The target is a very short patch repair endonuclease from unclassified Candidatus Peregrinibacteria, or possibly one domain of it: MDVLSKKQRSYCMSCVKSKNTKIEDTFRNYIRSKGIRGYRIGRKNVTGKPDLYFGKTKVAVFIDGCFWHKCPVCLSIPSSNYKFWDEKLNKNVARDSKVNDTLEAMGVTVLRFWGHDVKKDVKKCYTRLRKELKVKT

The starting binder is a 64-residue minibinder: MTEKQKEKFKKLMAKYFEEEFENYPKEQMGELMIAVLSKVLKKHPEVTEEEFKELVDMFIDMFQ

Co-folded model of the target and the binder:
């Protein structure tokens, strides 16, 4: 049994939800301001559970956390057990590749944006999305 | 917290994260954090409520 109070547990769950959606909100707010429409969020029945899914154009968008997806720019593996974490994170990269392959075999275009890119340069991410949406319209 | 204290807790959280990681799918990050911070507070009962909130922010920044 953990020693956290009910209030502390609720705070933890709230912060995870809030922090996980902040970068996603930045992206969604930006593309909405540019008139991008026709997507669903949180589509759990689409392979890989993309953050956004454009059903008409079959475009899936993933916003990848830099730690869990082993961002080559941002990566900061805990030094206490580098080999352990490198192996675990490589499994995540392999899973990402398999998800991409599965979606592409279904005719779905896959876009992956690093969390840091959304945070620092959301316009660049939007430009890539707009290009793919125009190609499939 | 001081920067020295923050580094101490970062190392401790990384250790407990490694111990708990396989018990929780990545979709259960909140539950994983609770398990990790429970171990931290068990070892360090002197942690204040304000410091606990700092640990939550630090955990999320480390493992997002």
């Amino acid at each position: 049994m953990d020693v956290l109070s009910k209030k502390q547990r609720s705070y933890c769950m709230s912060c995870v939800k809030s922090k996980n959606t902040k970068i996603e909100d930045t992206f969604r707010n930006y593309i909405r301001s540019k008139g991008i429409r026709g997507y669903r969020i949180g589509r759990k029945n689409v392979t890989g559970k993309p953050d956004l899914y454009f059903g008409k154009t079959k475009v899936a968008v993933f916003i990848d956390g830099c730690f869990w997806h082993k961002c080559p720019v941002c990566l900061s593996i805990p030094s206490s057990n580098y080999k352990f974490w490198d192996e675990k994170l490589n499994k995540n990269v392999a899973r990402d590749s398999k998800v991409n392959d599965t979606l592409e075999a279904m005719g779905v275009t896959v876009l992956r944006f690093w969390g840091h890119d959304v945070k620092k340069d959301v316009k660049k991410c939007y430009t890539r999305l707009r290009k793919e949406l125009k190609v499939k319209t | 917290m001081t920067e020295k204290q923050k580094e101490k807790f970062k190392k401790l959280m990384a250790k407990y994260f490694e111990e708990e990681f396989e018990n929780y799918p990545k979709e259960q990050m909140g539950e994983l954090m609770i398990a990790v911070l429970s171990k931290v507070l068990k070892k360090h009962p002197e942690v204040t409520e304000e410091e606990f909130k700092e640990l939550v922010d630090m955990f999320i920044d480390m493992f997002q």

The binder's second and third helices lie along target Leu4 and the stretch from Gln8 to Lys19. Its first helix and the following loop face target Trp68, Pro78, Trp85 and Lys88. Every structure and effect on binding described here comes from computation, not experiment.

## Variant 1: Glu22Ala + Leu37Ile + Ile60Val

In the starting design, our first lead, Glu22 forms a salt bridge with target Lys88, Leu37 grazes target Leu4 and Cys12, and Ile60 covers target Cys15, Val16 and Lys19. Bearing these substitutions, the binder is predicted to bind about as strongly, so the lead stays. The bridge disappears and Val60 retains only Lys19, suggesting that the lost contacts are dispensable or compensated.

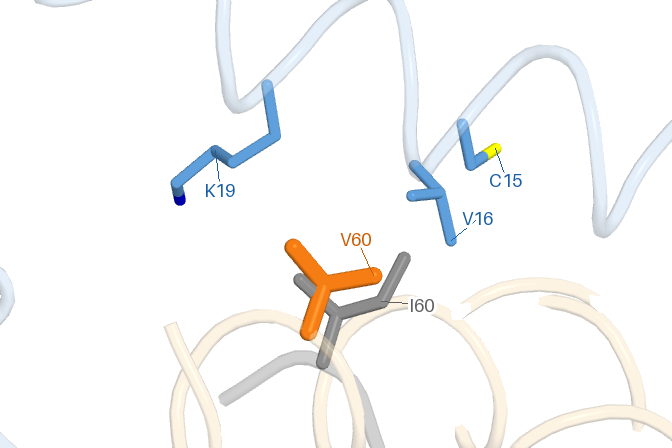
Ile60Val beside target Cys15, Val16 and Lys19, with the old side chain gray, the new one orange and target residues blue. Dashes in these pictures mark polar contacts in a single prediction; the text follows the consensus of the predictions, so the two can differ.

## Variant 2: Met33Phe

Met33, in helix 2, rests against target Cys12. The binder bearing Met33Phe underperforms the current lead in the prediction. It cannot be placed reliably, but a rigid ring may be too bulky here.

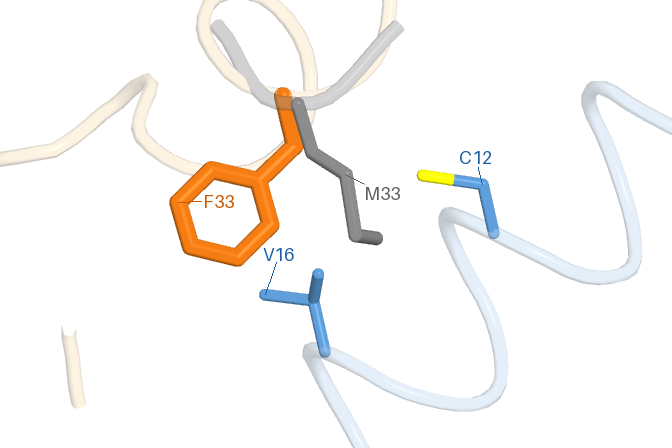
Met33Phe with target Cys12 and Val16.

## Variant 3: Leu41Arg

Leu41, further along helix 2, contacts target Leu4. With Leu41Arg present, the predicted grip holds, and the lead stays. Arginine meets target Val3 and Leu4, its hydrocarbon stem probably standing in for leucine.

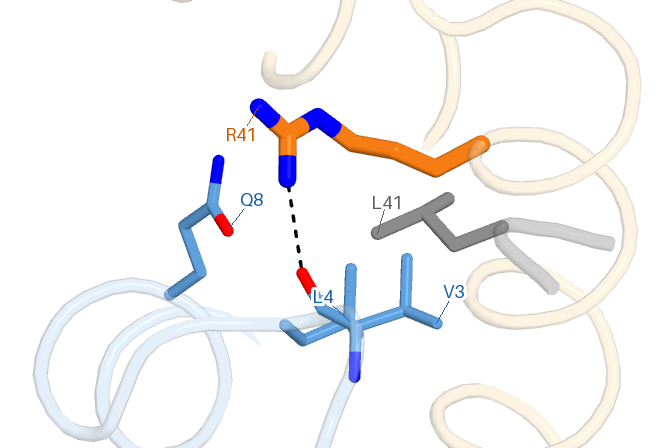
Leu41Arg with target Val3, Leu4 and Gln8.

## Variant 4: Glu18Lys + Leu37Ile + Phe52Met + Gln64Ala

Glu18 hydrogen-bonds to target Ser80, Leu37 skims target Leu4, Phe52 lies against target Leu4, Gln8 and Cys12, and Gln64 bonds backbone to backbone with target Phe67. Together, these substitutions push predicted binding downward. No dependable pose emerges; losing the Phe52 ring is one possible cause.

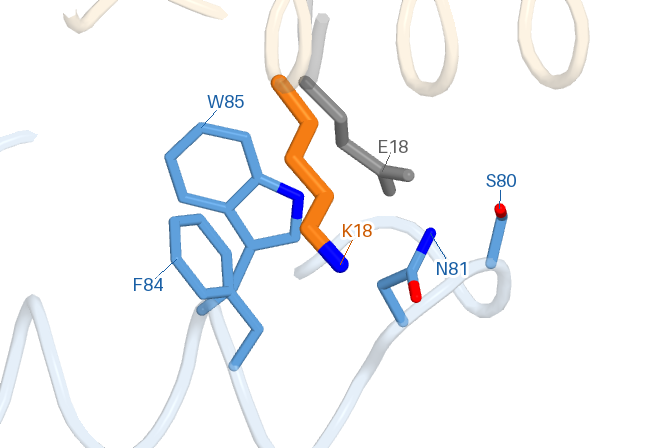
Glu18Lys with target Ser80, Asn81, Phe84 and Trp85.

## Variant 5: Met29Lys

Met29, in helix 2, contacts target Val16 and Trp68. Bearing Met29Lys, the binder has essentially unchanged predicted strength, and the lead stays. Lysine only brushes these residues, so close packing here seems optional.

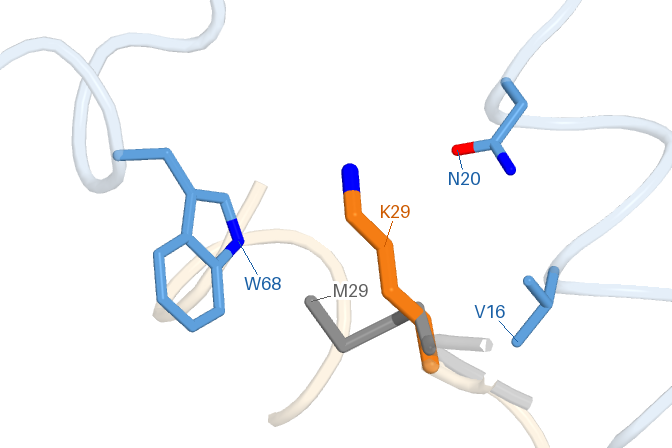
Met29Lys with target Val16, Asn20 and Trp68.

## Variant 6: Glu27Asp

Glu27 sits in a loop without any lasting target contact. The binder bearing Glu27Asp is predicted to perform like the current lead, which stays. Aspartate keeps the charge and also remains unengaged, probably explaining the indifference.

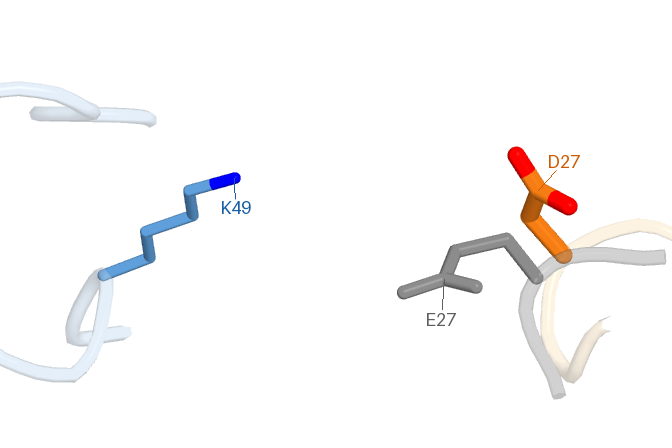
Glu27Asp with target Lys49.

## Variant 7: Glu18Ile + Phe52Gln + Lys53Arg

Glu18 touches target Ser80, Asn81 and Trp85, while in helix 3 Phe52 meets target Leu4 and Cys12, and Lys53 meets target Tyr11. With these substitutions, the hold is expected to loosen. The pose is uncertain, though polar glutamine plausibly suits Phe52's greasy surroundings poorly.

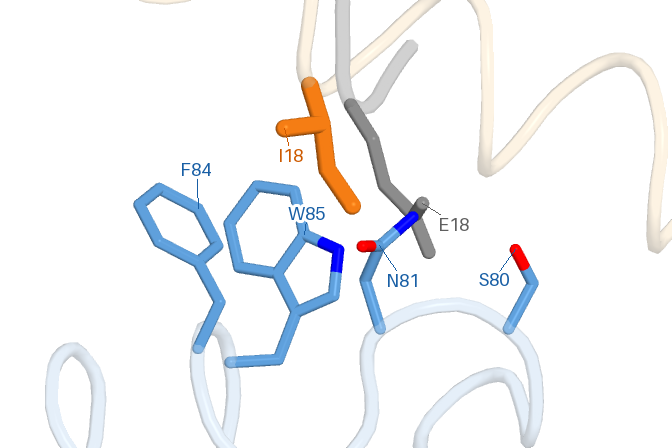
Glu18Ile with target Ser80, Asn81, Phe84 and Trp85.

## Variant 8: Glu18Met + Pro25Asp + Lys26Glu

Glu18 bonds to target Ser80; in the loop, Pro25 has no steady partner and Lys26 grazes target His69. This combination pushes predicted binding upward and becomes the current lead. Met18 settles against target Pro78, Asp25 forms a salt bridge with target Lys88, and Glu26 contacts target Trp68 and hydrogen-bonds to target His69. Each pairing is chemically sensible, and any could contribute.

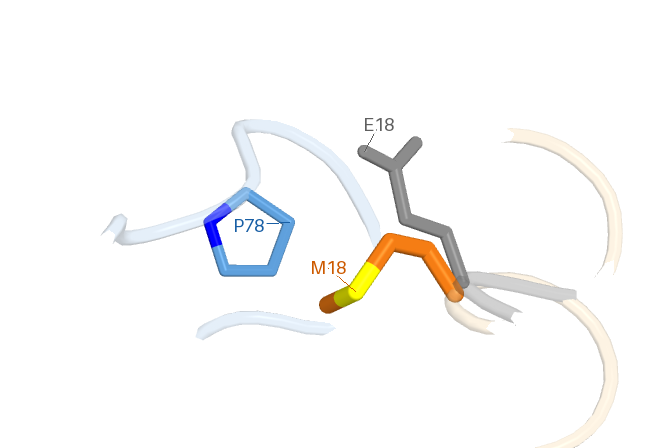
Glu18Met with target Pro78, the old binder laid onto the new pose.

## Variant 9: Phe21Lys + Glu22Asn + Glu49Met

Phe21 nestles among target Phe67, Trp68, Trp85, Lys88 and Leu89. Glu22 makes a backbone hydrogen bond with target Lys88, and Glu49 hydrogen-bonds to target Gln8. Bearing these substitutions, the binder is predicted to bind less strongly. Lys21 retains only Trp85 and both hydrogen bonds vanish; a charge probably suits this aromatic cluster poorly.

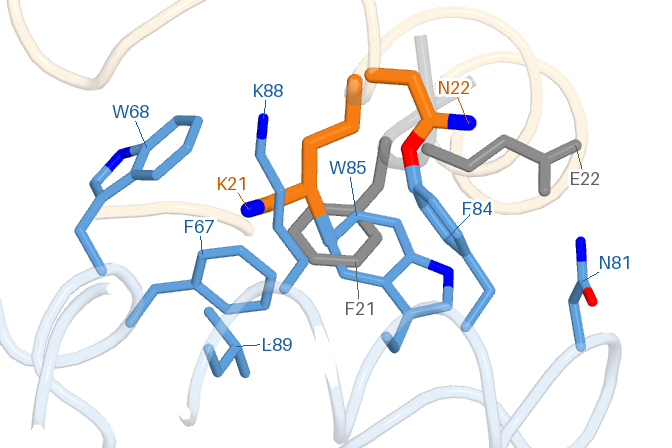
Phe21Lys + Glu22Asn with target Phe67, Trp68, Phe84, Trp85 and Lys88.

## Variant 10: Glu22Gly + Ile60Leu + Gln64Ile

Glu22 contacts target Phe84 and Lys88, Ile60 meets target Cys15 and Lys19, and terminal Gln64 touches that same lysine. This variant is predicted to outperform the current lead, and replaces it. Gly22 makes little contact, but Leu60 and Ile64 both reach target Val16, and Ile64 gains a backbone hydrogen bond with target Lys119. Better burial of the valine may explain the gain.

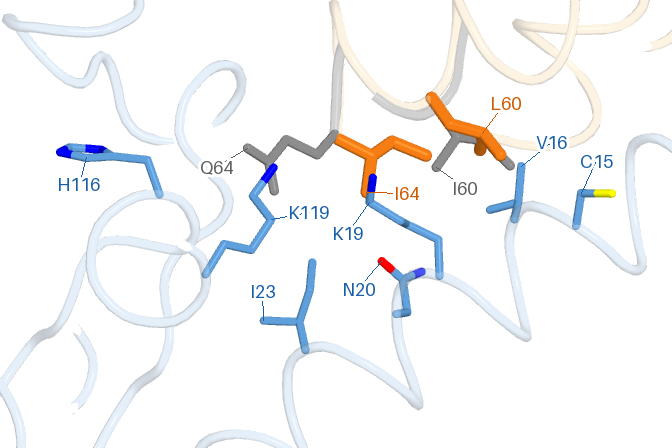
Gln64Ile + Ile60Leu with target Cys15, Val16, Lys19 and Lys119.

## Variant 11: Tyr24Trp + Leu37Lys + Leu41Tyr + Lys53Arg

Tyr24 has a backbone hydrogen bond with target Lys88, Leu37 and Leu41 lightly touch target Leu4, and Lys53 leans on target Tyr11. With these substitutions, the predicted hold loosens sharply. No trustworthy pose is available to explain why, though Lys37 may bring a charge into hydrophobic surroundings.

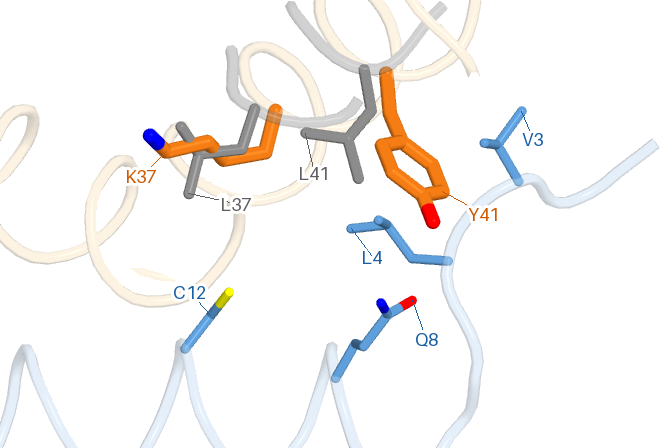
Leu41Tyr + Leu37Lys with target Val3, Leu4, Gln8 and Cys12.

## Variant 12: Phe21Tyr + Asp61Asn + Ile64Leu

Phe21 occupies the target's aromatic cluster, Asp61 forms a salt bridge with target Lys19, and Ile64 covers target Val16 and Lys19. These substitutions push computed binding downward. Tyr21 shifts its contacts and Leu64 preserves isoleucine's, while Asn61 reduces the bridge to a hydrogen bond. The lost charge pairing is a plausible, unisolated cause.

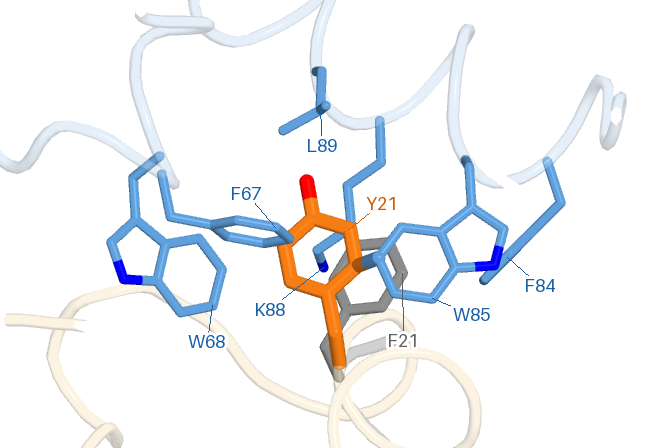
Phe21Tyr with target Phe67, Trp68, Phe84, Trp85, Lys88 and Leu89.

## Variant 13: Phe63Tyr

Phe63, late in helix 3, just reaches target Phe67. Bearing Phe63Tyr, the binder is predicted to bind more strongly and becomes the current lead. Tyrosine makes the same faint contact, leaving the hydroxyl's benefit unexplained.

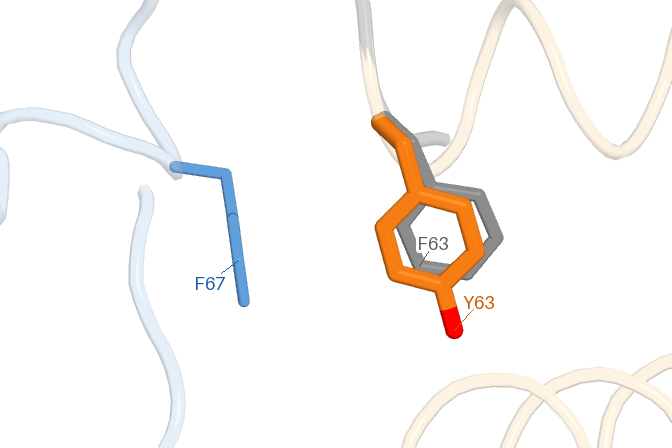
Phe63Tyr with target Phe67.

## Variant 14: Met33Ser

Met33 still rests on target Cys12. The binder bearing Met33Ser is predicted to match the current lead, which stays. Serine only skims target Cys12 and Val16, suggesting that this position needs little bulk.

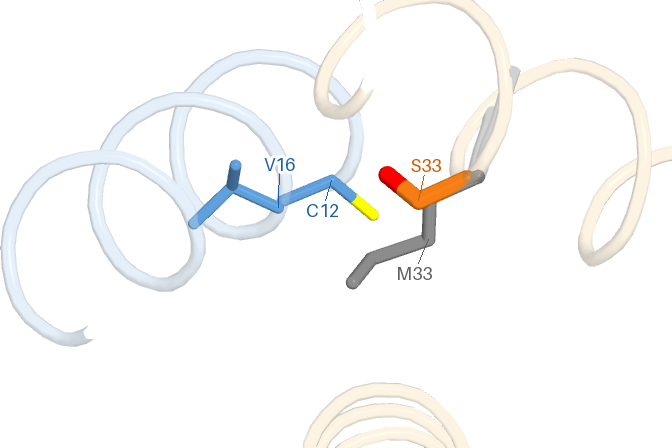
Met33Ser with target Cys12 and Val16.

## Variant 15: Ser38Glu + Leu60Ile + Ile64Ala

Ser38, in helix 2, grazes target Asp2, Val3 and Leu4, while Leu60 and Ile64 share target Val16. With these substitutions, the hold is expected to weaken greatly. Glu38 pairs with target Arg9 but approaches the like-charged target Asp2. Neither Ile60 nor Ala64 reaches Val16, and Asp61 loses its bridge to target Lys19. Repulsion and lost packing may both contribute.

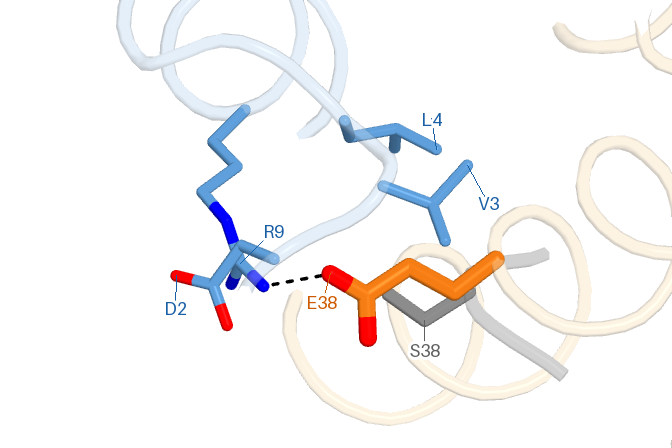
Ser38Glu with target Asp2, Val3, Leu4 and Arg9.

## Variant 16: Leu32Ala + Met33Ser + Leu37Met + Glu50Lys

Leu32 contacts target Trp68, Met33 meets target Cys12, Leu37 brushes target Leu4, and Glu50 has no regular partner. The combination pushes predicted binding upward and becomes the current lead. Ala32 and Lys50 are unengaged, Ser33 keeps Cys12, and Met37 sits more firmly against Leu4. Binder Phe17 takes over target Trp68 and Trp85 from Phe21. Since Met33Ser alone changes little, the gain probably involves the other substitutions, perhaps through this repacking.

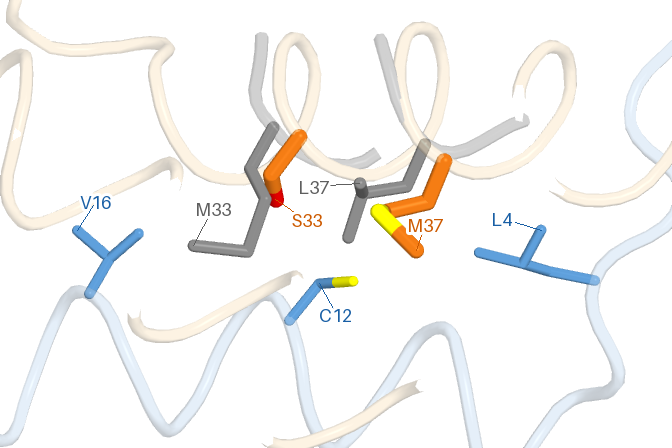
Met33Ser + Leu37Met with target Leu4, Cys12 and Val16.

## Variant 17: Met29Phe + Phe52Ala + Leu60Asp + Tyr63Ala

Met29 contacts target Trp68, Phe52 target Leu4 and Gln8, Leu60 target Cys15, Val16 and Lys19, and Tyr63 target Phe67. Bearing these substitutions, the binder is predicted to bind far less strongly. Its placement is unresolved, but removing the rings at 52 and 63 and putting a charge beside Val16 could each hurt.

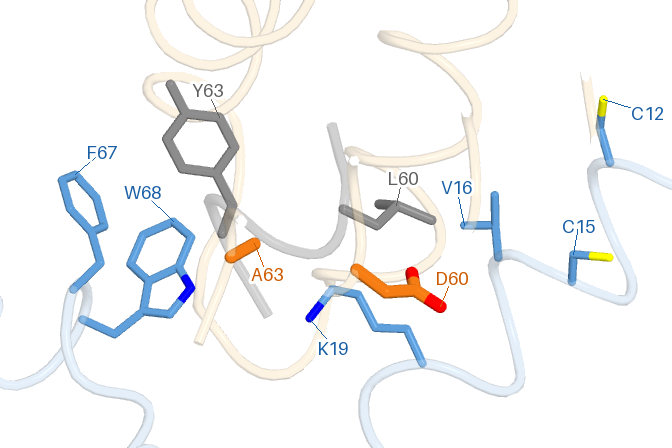
Leu60Asp + Tyr63Ala with target Cys15, Val16, Lys19, Phe67 and Trp68.

## Variant 18: Lys53Leu

Lys53 lies against target Tyr11. The binder bearing Lys53Leu underperforms the current lead in the prediction. Leucine still meets the ring, so the contacts offer no explanation, though lysine's reach or charge may matter.

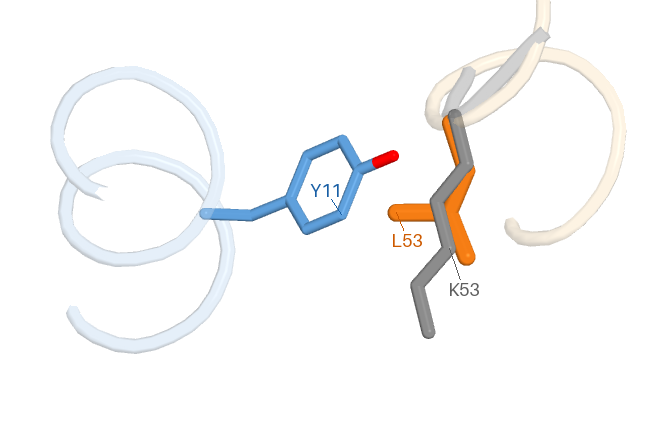
Lys53Leu with target Tyr11.

## What the predictions favor

The best design is variant 16, which also carries the substitutions of variants 8, 10 and 13. It has a confidently modelled interface and is predicted to bind far better than the start: MTEKQKEKFKKLMAKYFMEEFGNYDEEQMGEASIAVMSKVLKKHPEVTEKEFKELVDMFLDMYI

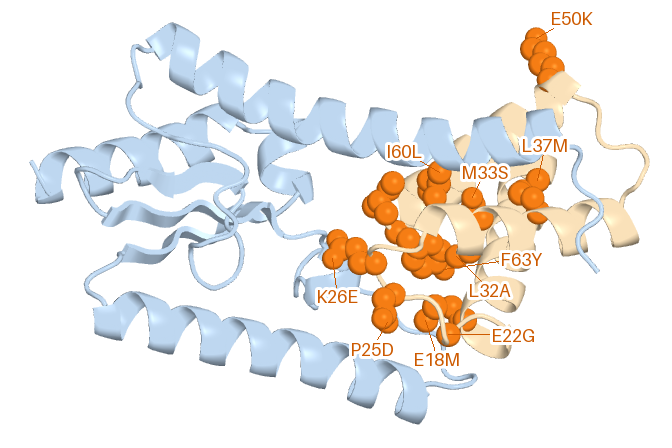
The final complex, with the target pale blue, the binder pale orange and side chains that differ from the start as orange spheres.

The predictions favor hydrophobic cover along the target's N-terminal stretch: binder Ile34, Met37 and Phe52 around target Leu4, and binder Val56, Leu60 and Ile64 from target Tyr11 to Lys19. The target's aromatic cluster of Phe67, Trp68 and Trp85 takes nonpolar or aromatic partners, here binder Phe17, Met18 and Tyr63. Acidic side chains suit the flanking lysines, with binder Asp25 at target Lys88 and binder Asp57 and Asp61 at target Lys19. Binder positions 27, 29 and 41 tolerate the single substitutions tried, and position 33 can be small.

On the binder, the clearest things to avoid are phenylalanine at 33 and leucine in place of Lys53. Combined substitutions argue more tentatively against replacing Phe21 or Phe52, neutralizing Asp61, shrinking Ile64, or placing an acid at 38 or 60.